Scientist: The binder covers a surface made of loops on a bacterial PAAR repeat-containing protein, where aromatic side chains lie among acidic ones and stretches of accessible backbone. The binder is a helical minibinder of 93 residues.

The target sequence is: MRAHIYEGDHTTARGTVADGIDGVGYNGRRMGYIGAPVTCPACGTTGRIGKNGERFEQDWYGKVPALEDDLCLCACNPKPRLLASQHEWTVD

The starting binder is: QNLPQLEVDFRKAKSPLQYGLVHFGGIYTNIMFIIRRRLLSPARIRAMIDEMVEGAREHLRENPDLSPADRRKLRRIFRYFERTLRRRLRELQ

Co-folded model of the target and the binder:
Amino acid sequence: MRAHIYEGDHTTARGTVADGIDGVGYNGRRMGYIGAPVTCPACGTTGRIGKNGERFEQDWYGKVPALEDDLCLCACNPKPRLLASQHEWTVD
Amino acid sequence: QNLPQLEVDFRKAKSPLQYGLVHFGGIYTNIMFIIRRRLLSPARIRAMIDEMVEGAREHLRENPDLSPADRRKLRRIFRYFERTLRRRLRELQ
């Protein structure tokens, strides 16, 4: 079970998901998506969300939801992982 | 109790493809949540799945101008939604 990621969620390197899917949200924050920008203070670069593991790729206005433990593809090595702020909305 | 609700703005759909993906994707997501949290009886959930399936078939019928590729994409995704929901409902029982 992996939780959905939302704009404003953080990474293991204190990064922040900086964009979401217009028209899909939870509690006023837009759903995060694969390829969304992620700020990263640890390396000073802006990364993008990369997939970590397979999933059903639901299509929300042309975007695929990001999941807990997906990667922040910034300059860090190893890549930071996304941390979910909620566990009500999950996928297998 | 206050239950989390996924908020989907269908007005942003600009095509029958987007509408089908988003509208039925939202229904799928809500039914999956209901199954996982055991919020309704199996009979009620089965009825919701049946209604979603019929609505999805009607969406394909009502939009004859969908491109062959878009129609294939919708059929594939709608089949996945149905199969997955029915499987999860059986596993719950």

How are its variants compared?

Colleague: Every structure here is predicted, and every outcome is computed from the modelled interface rather than measured. Each step mutates the template, meaning the best design so far, and is judged against it.

Scientist: What does Gln18→Met do in the binder's first helix?

Colleague: Computed binding goes down, so the template stays. Glutamine only grazes the target's Tyr61, whereas methionine rests against it. Meanwhile, the backbone of binder Gly25 loses its hydrogen bond to target Gln58. Added nonpolar contact is apparently not enough to help here.

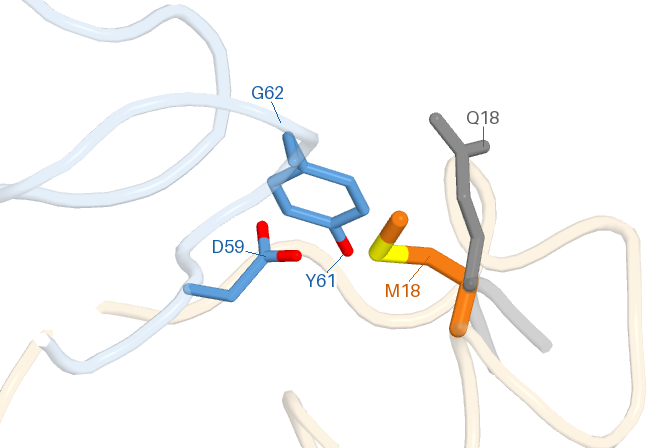
Gln18→Met near target Asp59, Tyr61 and Gly62, with the old side chain gray, the new one orange and target residues blue. These views use one predicted model apiece and draw its polar contacts as dashes; the text follows the consensus of the predictions, so the two can differ.

Scientist: And Arg36→Lys, further along that helix?

Colleague: Predicted binding is about the same, and arginine stays. Both side chains lie against target Met1 and hydrogen-bond to target Thr90, with lysine also reaching that threonine's backbone. Either long, positive side chain seems to serve.

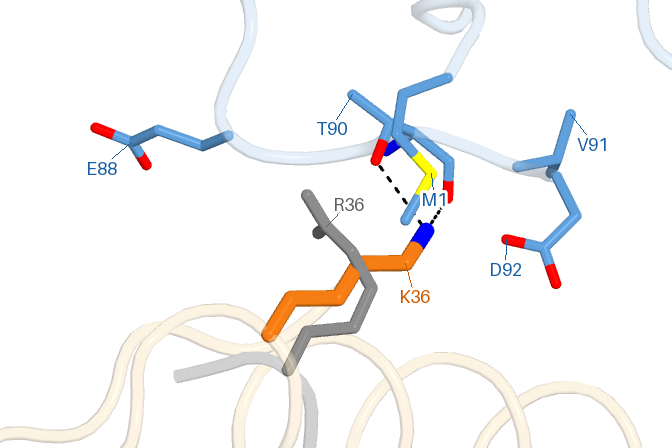
Arg36→Lys with target Met1, Glu88, Thr90 and Asp92.

Scientist: What about Gln5→Met in the binder's opening loop?

Colleague: Computed binding holds level, and the mutation is not kept. Either residue merely brushes the target's Tyr26 and Trp89, so this side chain probably contributes little.

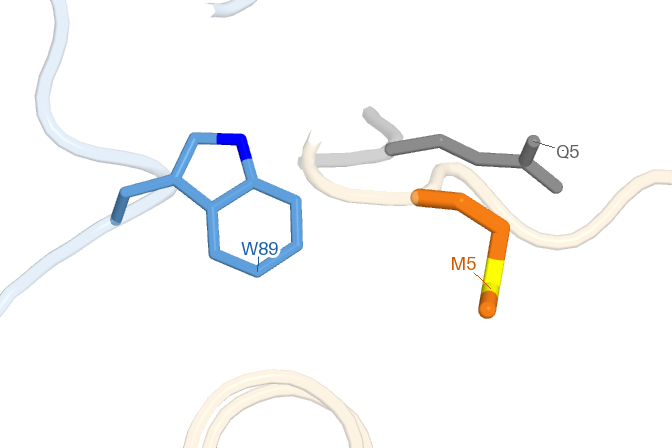
Gln5→Met beside target Trp89.

Scientist: How does Asp9→Ala fare in the same loop?

Colleague: It is expected to be a far weaker binder. Aspartate sits against target Gly23, pairs with it backbone to backbone, and uses its own backbone to hydrogen-bond to target Tyr61. The alanine variant cannot be placed reliably on the target. Since alanine has the same backbone groups, the aspartate side chain may be what holds the loop in shape.

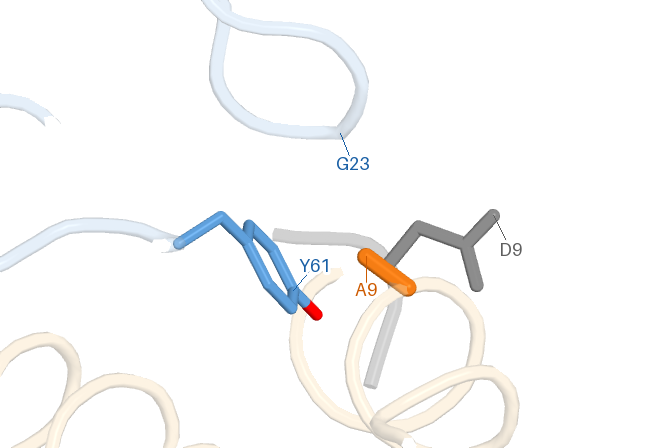
Asp9→Ala, with the variant laid onto the template's pose, near target Gly23 and Tyr61.

Scientist: What happens with Val22→Lys in the first helix?

Colleague: Computed binding drops sharply. Valine nestles against the target's Trp60 and Tyr61, and with lysine the prediction finds no trustworthy arrangement. A long, charged side chain plausibly fits badly where a compact, nonpolar one meets these rings.

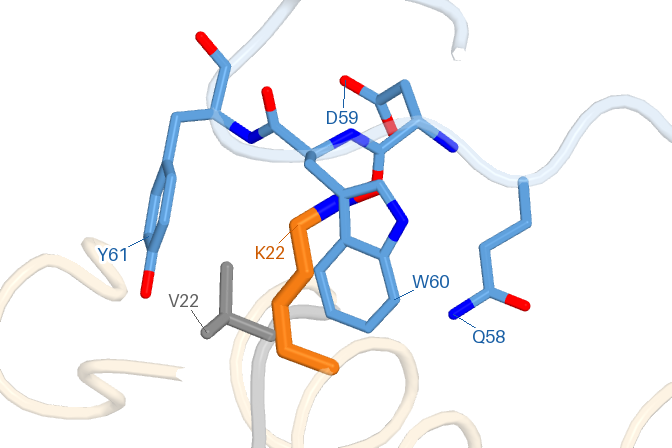
Val22→Lys with target Gln58, Asp59, Trp60 and Tyr61.

Scientist: And Ala13→Gln, back in the loop?

Colleague: That is a much poorer predicted binder. Both residues only skim target Tyr61. Binder Arg76 and Thr84 gain contact with target Phe56 and Asp92 respectively, while binder Gly25 loses its bond to target Gln58. These changes don't explain so large a drop.

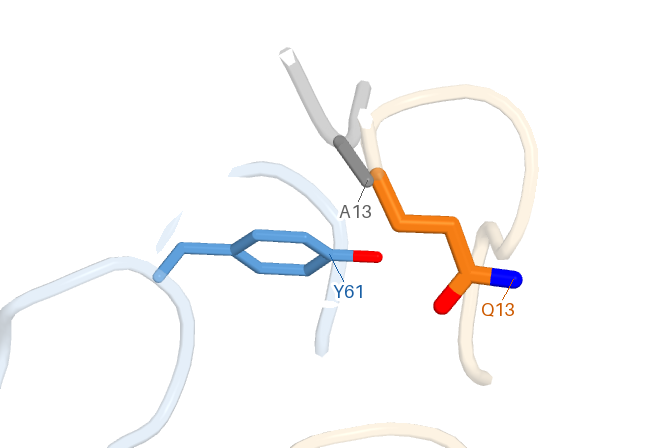
Ala13→Gln beside target Tyr61.

Scientist: What comes of Pro4→Val + Leu6→Tyr + Lys73→Ser, spanning the loop and third helix?

Colleague: Computed binding falls. Binder position 4 lets go of target Tyr26. Leucine at position 6 touches target Met31, Trp60 and Trp89, but tyrosine keeps only Trp89. Serine gives up lysine's salt bridge to target Asp59. Binder Gln5 gains a backbone pairing with target Asn27, which apparently doesn't compensate. No single mutation can be blamed.

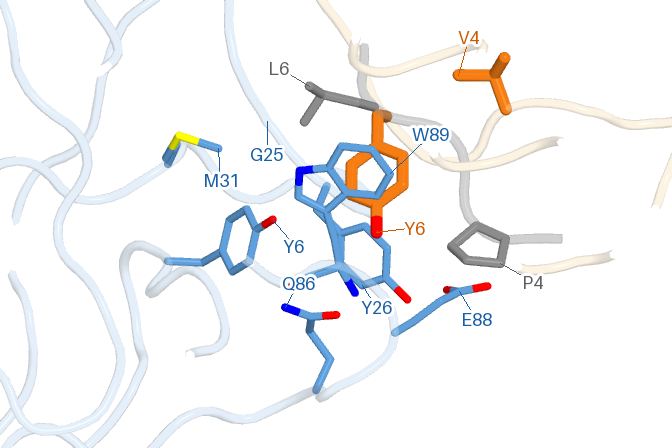
Pro4→Val + Leu6→Tyr near target Tyr26, Met31 and Trp89.

Scientist: How about Ala13→Met?

Colleague: It is expected to be a weaker binder, though the loss is smaller than with glutamine. Methionine makes fuller contact with target Tyr61 than alanine does, and the bond from binder Gly25 to target Gln58 again disappears. Both replacements are larger than alanine, suggesting that the loop prefers a small residue here.

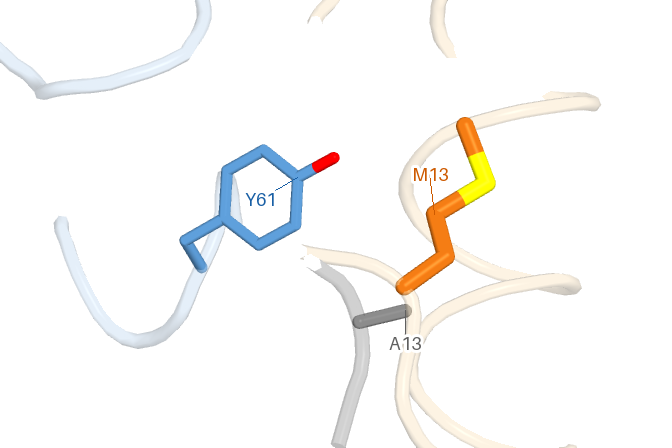
Ala13→Met beside target Tyr61.

Scientist: What does Val22→Phe give?

Colleague: A far poorer predicted binder. Valine's fit against target Trp60 and Tyr61 gives way to a complex that cannot be modelled with confidence. Taken with lysine, this suggests that size or shape matters and that being nonpolar is insufficient.

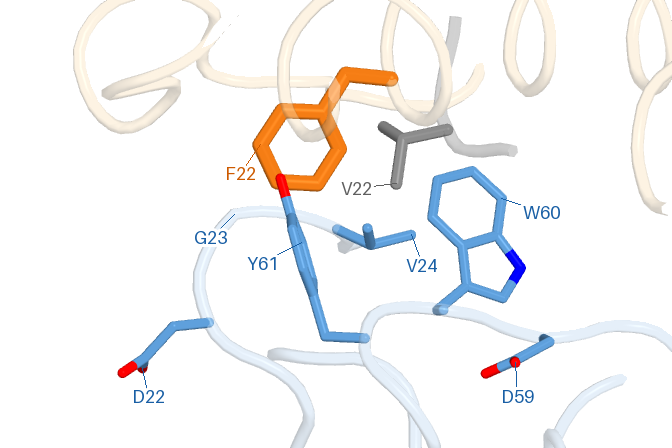
Val22→Phe with target Val24, Asp59, Trp60 and Tyr61.

Scientist: And Lys12→Thr in the loop?

Colleague: Computed binding goes down. Lysine stretches along target Asp22 and Tyr61. Threonine touches and hydrogen-bonds to the tyrosine but no longer reaches the aspartate. Lysine's length, and perhaps its charge near an acid, may be worth more than the new bond.

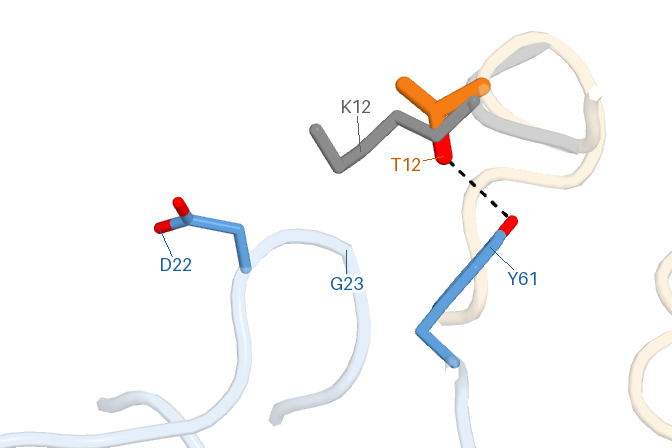
Lys12→Thr with target Asp22, Gly23 and Tyr61.

Scientist: What about Ile77→Gln in the third helix?

Colleague: Computed binding goes up, and this becomes the template. Isoleucine leans on target Phe56. Glutamine preserves that contact and adds a hydrogen bond to the backbone of target Glu57, while binder Phe81 comes against target Gln58. Glutamine probably suits the spot because its carbon stem can meet the ring while its amide reaches polar backbone.

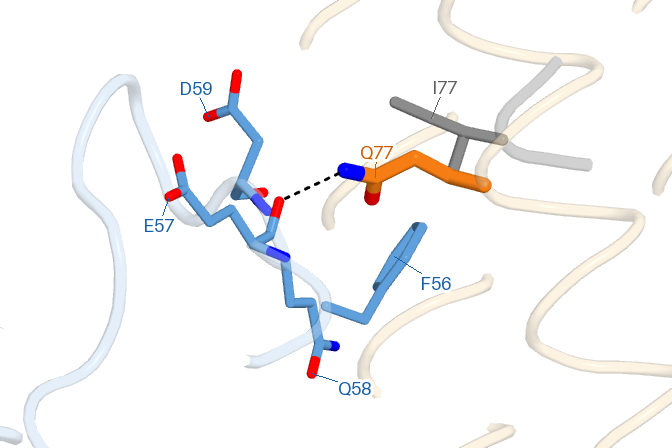
Ile77→Gln with target Phe56, Glu57, Gln58 and Asp59.

Scientist: How does Leu6→Val + Arg37→Met + Arg88→Lys compare?

Colleague: It is a better predicted binder, and all three mutations enter the template. In the loop, valine keeps target Trp89 and trades Met31 and Trp60 for Tyr26. Nearby, binder Gln5 pairs with the backbone of target Asn27. In the first helix, methionine gives up a salt bridge to target Glu88. In the third, lysine keeps the bridge to target Asp92 but leaves target Met1.

The loop may sit better, but the credit can't be assigned. Binder Gly25 loses its bond to target Gln58 here too, so that loss alone does not decide an outcome.

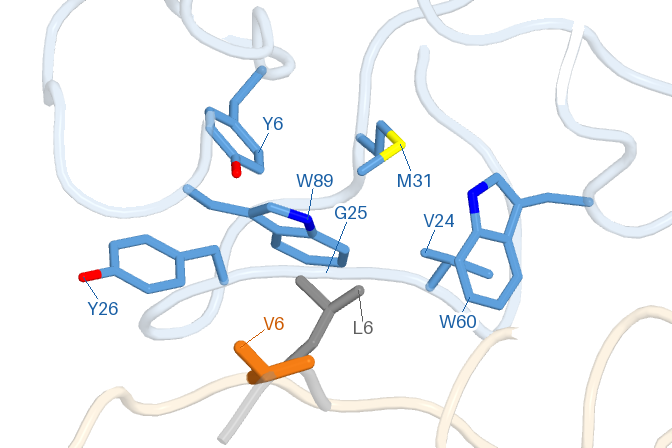
Leu6→Val among target Tyr26, Met31, Trp60 and Trp89.

Scientist: What follows from Glu7→Ile + Asp9→Leu + Phe10→Tyr, all in the loop?

Colleague: Computed binding falls steeply. Binder Glu7 and Asp9 pair with the backbones of target Gly25 and Gly23. Their replacements make nonpolar contacts instead, isoleucine with target Trp60 and Trp89, and leucine with target Val24 and Trp60. Binder position 10, previously just grazing target Tyr61, takes over the pairing with Gly23, and the binder shifts. The greasier loop may be slipping out of register, though the mutations' effects can't be separated.

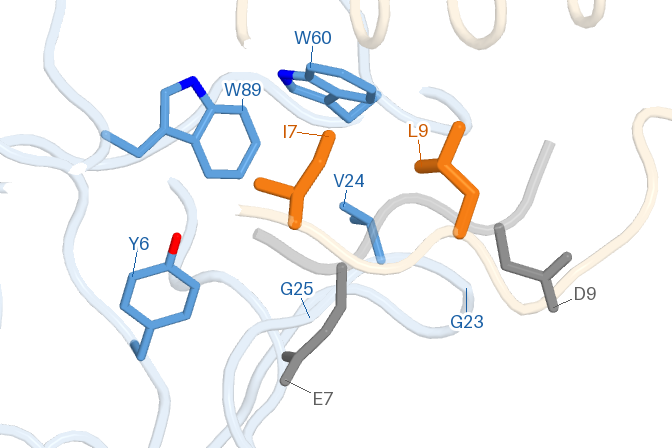
Glu7→Ile + Asp9→Leu, with the old binder laid onto the new pose, near target Gly23, Val24, Gly25, Trp60 and Trp89.

Scientist: And Met37→His in the first helix?

Colleague: This is expected to be a stronger binder, and it becomes the template. Methionine has no lasting contact with the target, whereas histidine lies against target Glu88 and hydrogen-bonds to both its side chain and its backbone. A polar ring seems well matched to that acidic site. The loop also adjusts, bringing binder Pro4 against target Trp89 and binder Val6 against target Trp60.

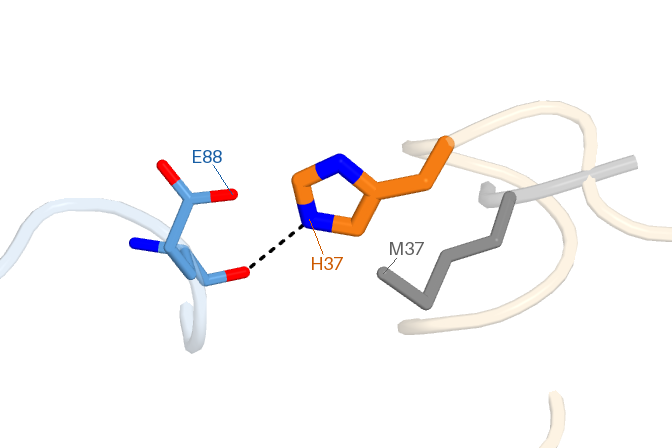
Met37→His beside target Glu88.

Scientist: What does Arg36→Lys do on this template?

Colleague: Computed binding is essentially unchanged, so arginine remains. Here it rests on target Met1 and Thr90 and bonds to the backbone of target His87. Lysine keeps that bond and exchanges the close packing for a hydrogen bond to Thr90, apparently an even trade.

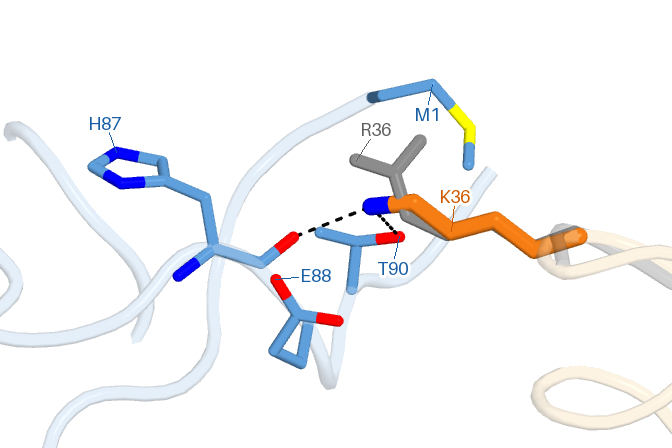
Arg36→Lys with target Met1, His87, Glu88 and Thr90.

Scientist: What about Gln5→Ile + Val8→Lys + Arg36→Asn?

Colleague: The result is a much poorer predicted binder. Binder position 5 stays marginal. Lysine replaces valine against target Trp60, putting a charge near a largely nonpolar surface, and binder Val6 moves from that ring to target Trp89. The shorter asparagine scarcely reaches target Met1 and Thr90 and loses the bond to target His87. The mutations at 8 and 36 are the likelier causes, but neither is isolated.

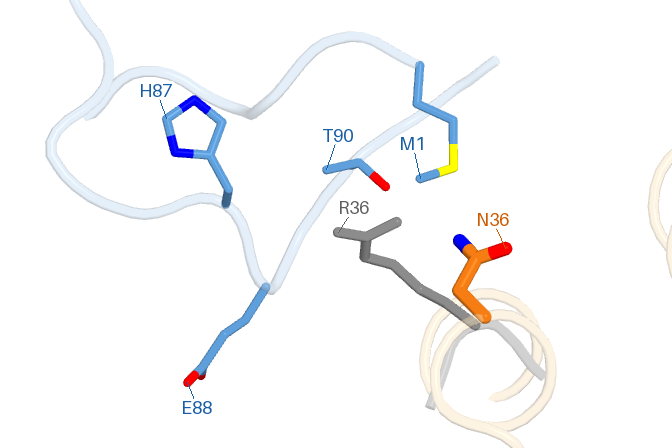
Arg36→Asn with target Met1, His87, Glu88 and Thr90.

Scientist: How does Phe33→Lys fare in the first helix?

Colleague: Computed binding goes down a long way. Phenylalanine covers target Glu88 and Trp89, while lysine finds no stable partner, even with that glutamate nearby. Binder Pro4 and Val6 also lose their contacts with the target's tryptophans. The ring probably supplies a broad packing surface that a flexible, charged chain cannot.

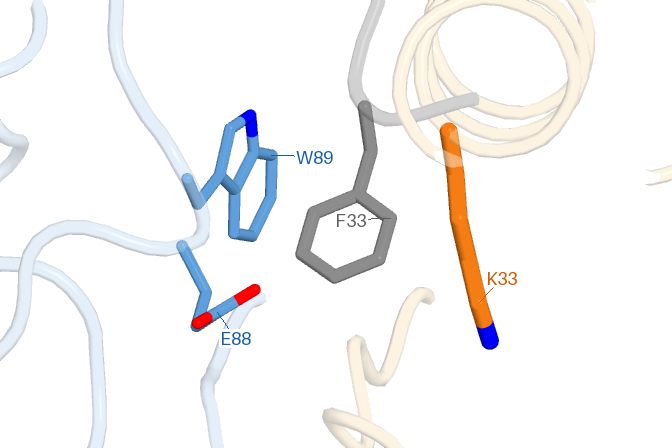
Phe33→Lys with target Glu88 and Trp89.

Scientist: And Glu7→Gln in the loop?

Colleague: It is neither a better nor a poorer predicted binder, and glutamate stays. Glutamine retains the backbone pairing with target Gly25, the contact with target Tyr26 and the bonds to the backbones of target Asn27 and Gly28. The negative charge appears dispensable.

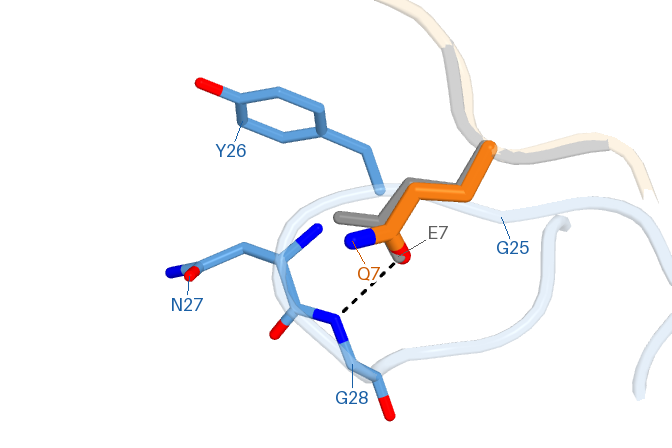
Glu7→Gln along target Gly25, Tyr26, Asn27 and Gly28.

Scientist: What does Gln5→His + Tyr28→Phe + Phe33→Tyr do?

Colleague: Computed binding stays about where it is, and the template is unchanged. Before and after, binder position 5 only brushes target Tyr26 and Trp89, and position 28 hardly meets target Gln58. Tyrosine at 33 covers target Glu88 and Trp89 as phenylalanine does, consistent with a preference for an aromatic ring.

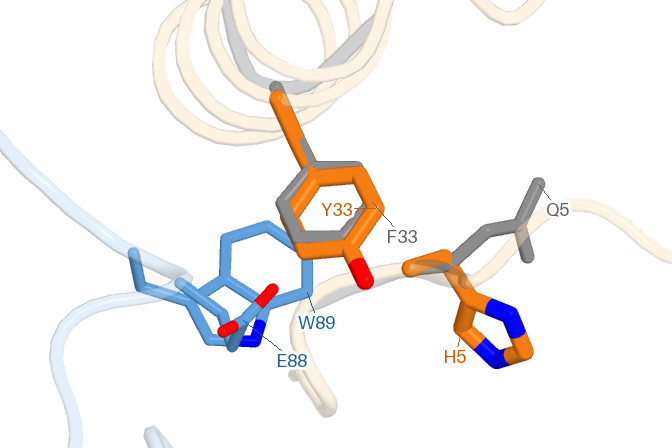
Gln5→His + Phe33→Tyr near target Glu88 and Trp89.

Scientist: Which design ranks highest overall?

Colleague: The one carrying Leu6→Val + Arg37→His + Ile77→Gln + Arg88→Lys, a far better predicted binder than the start.

Its sequence is: QNLPQVEVDFRKAKSPLQYGLVHFGGIYTNIMFIIRHRLLSPARIRAMIDEMVEGAREHLRENPDLSPADRRKLRRQFRYFERTLRRKLRELQ

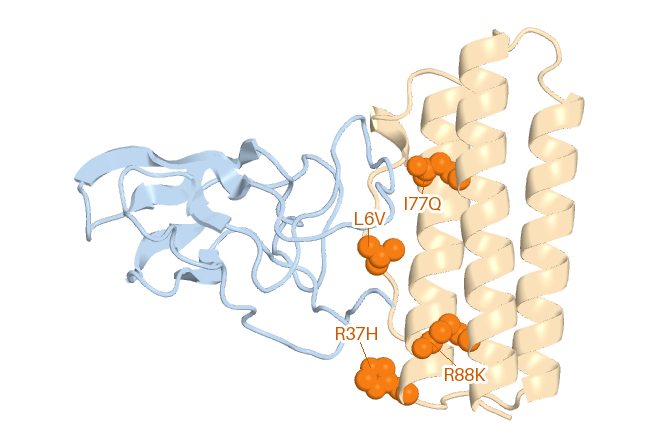
The whole final complex, with the target pale blue, the binder pale orange and side chains that differ from the start as orange spheres.

Scientist: So what does this target want from a binder?

Colleague: The predictions favor close-fitting nonpolar contact with its aromatic rings. That means compact valine at binder position 22 against target Trp60 and Tyr61, and an aromatic residue at 33 against target Trp89. Valines at binder positions 6 and 8 fit the pattern, though their evidence comes from combined mutations.

Around that core, they favor polar groups that reach the target's loops. On the binder, these are Asp9, glutamate or glutamine at 7, histidine at 37 and glutamine at 77. Long, positive side chains suit binder positions 12 and 36, and the lysines at 73 and 88 form modelled salt bridges with target Asp59 and Asp92.

They disfavor bulk or charge at binder position 22, lysine at 33, larger residues at 13, methionine at 18, and nonpolar replacements in the stretch of loop that pairs with the target's backbone, especially at position 9.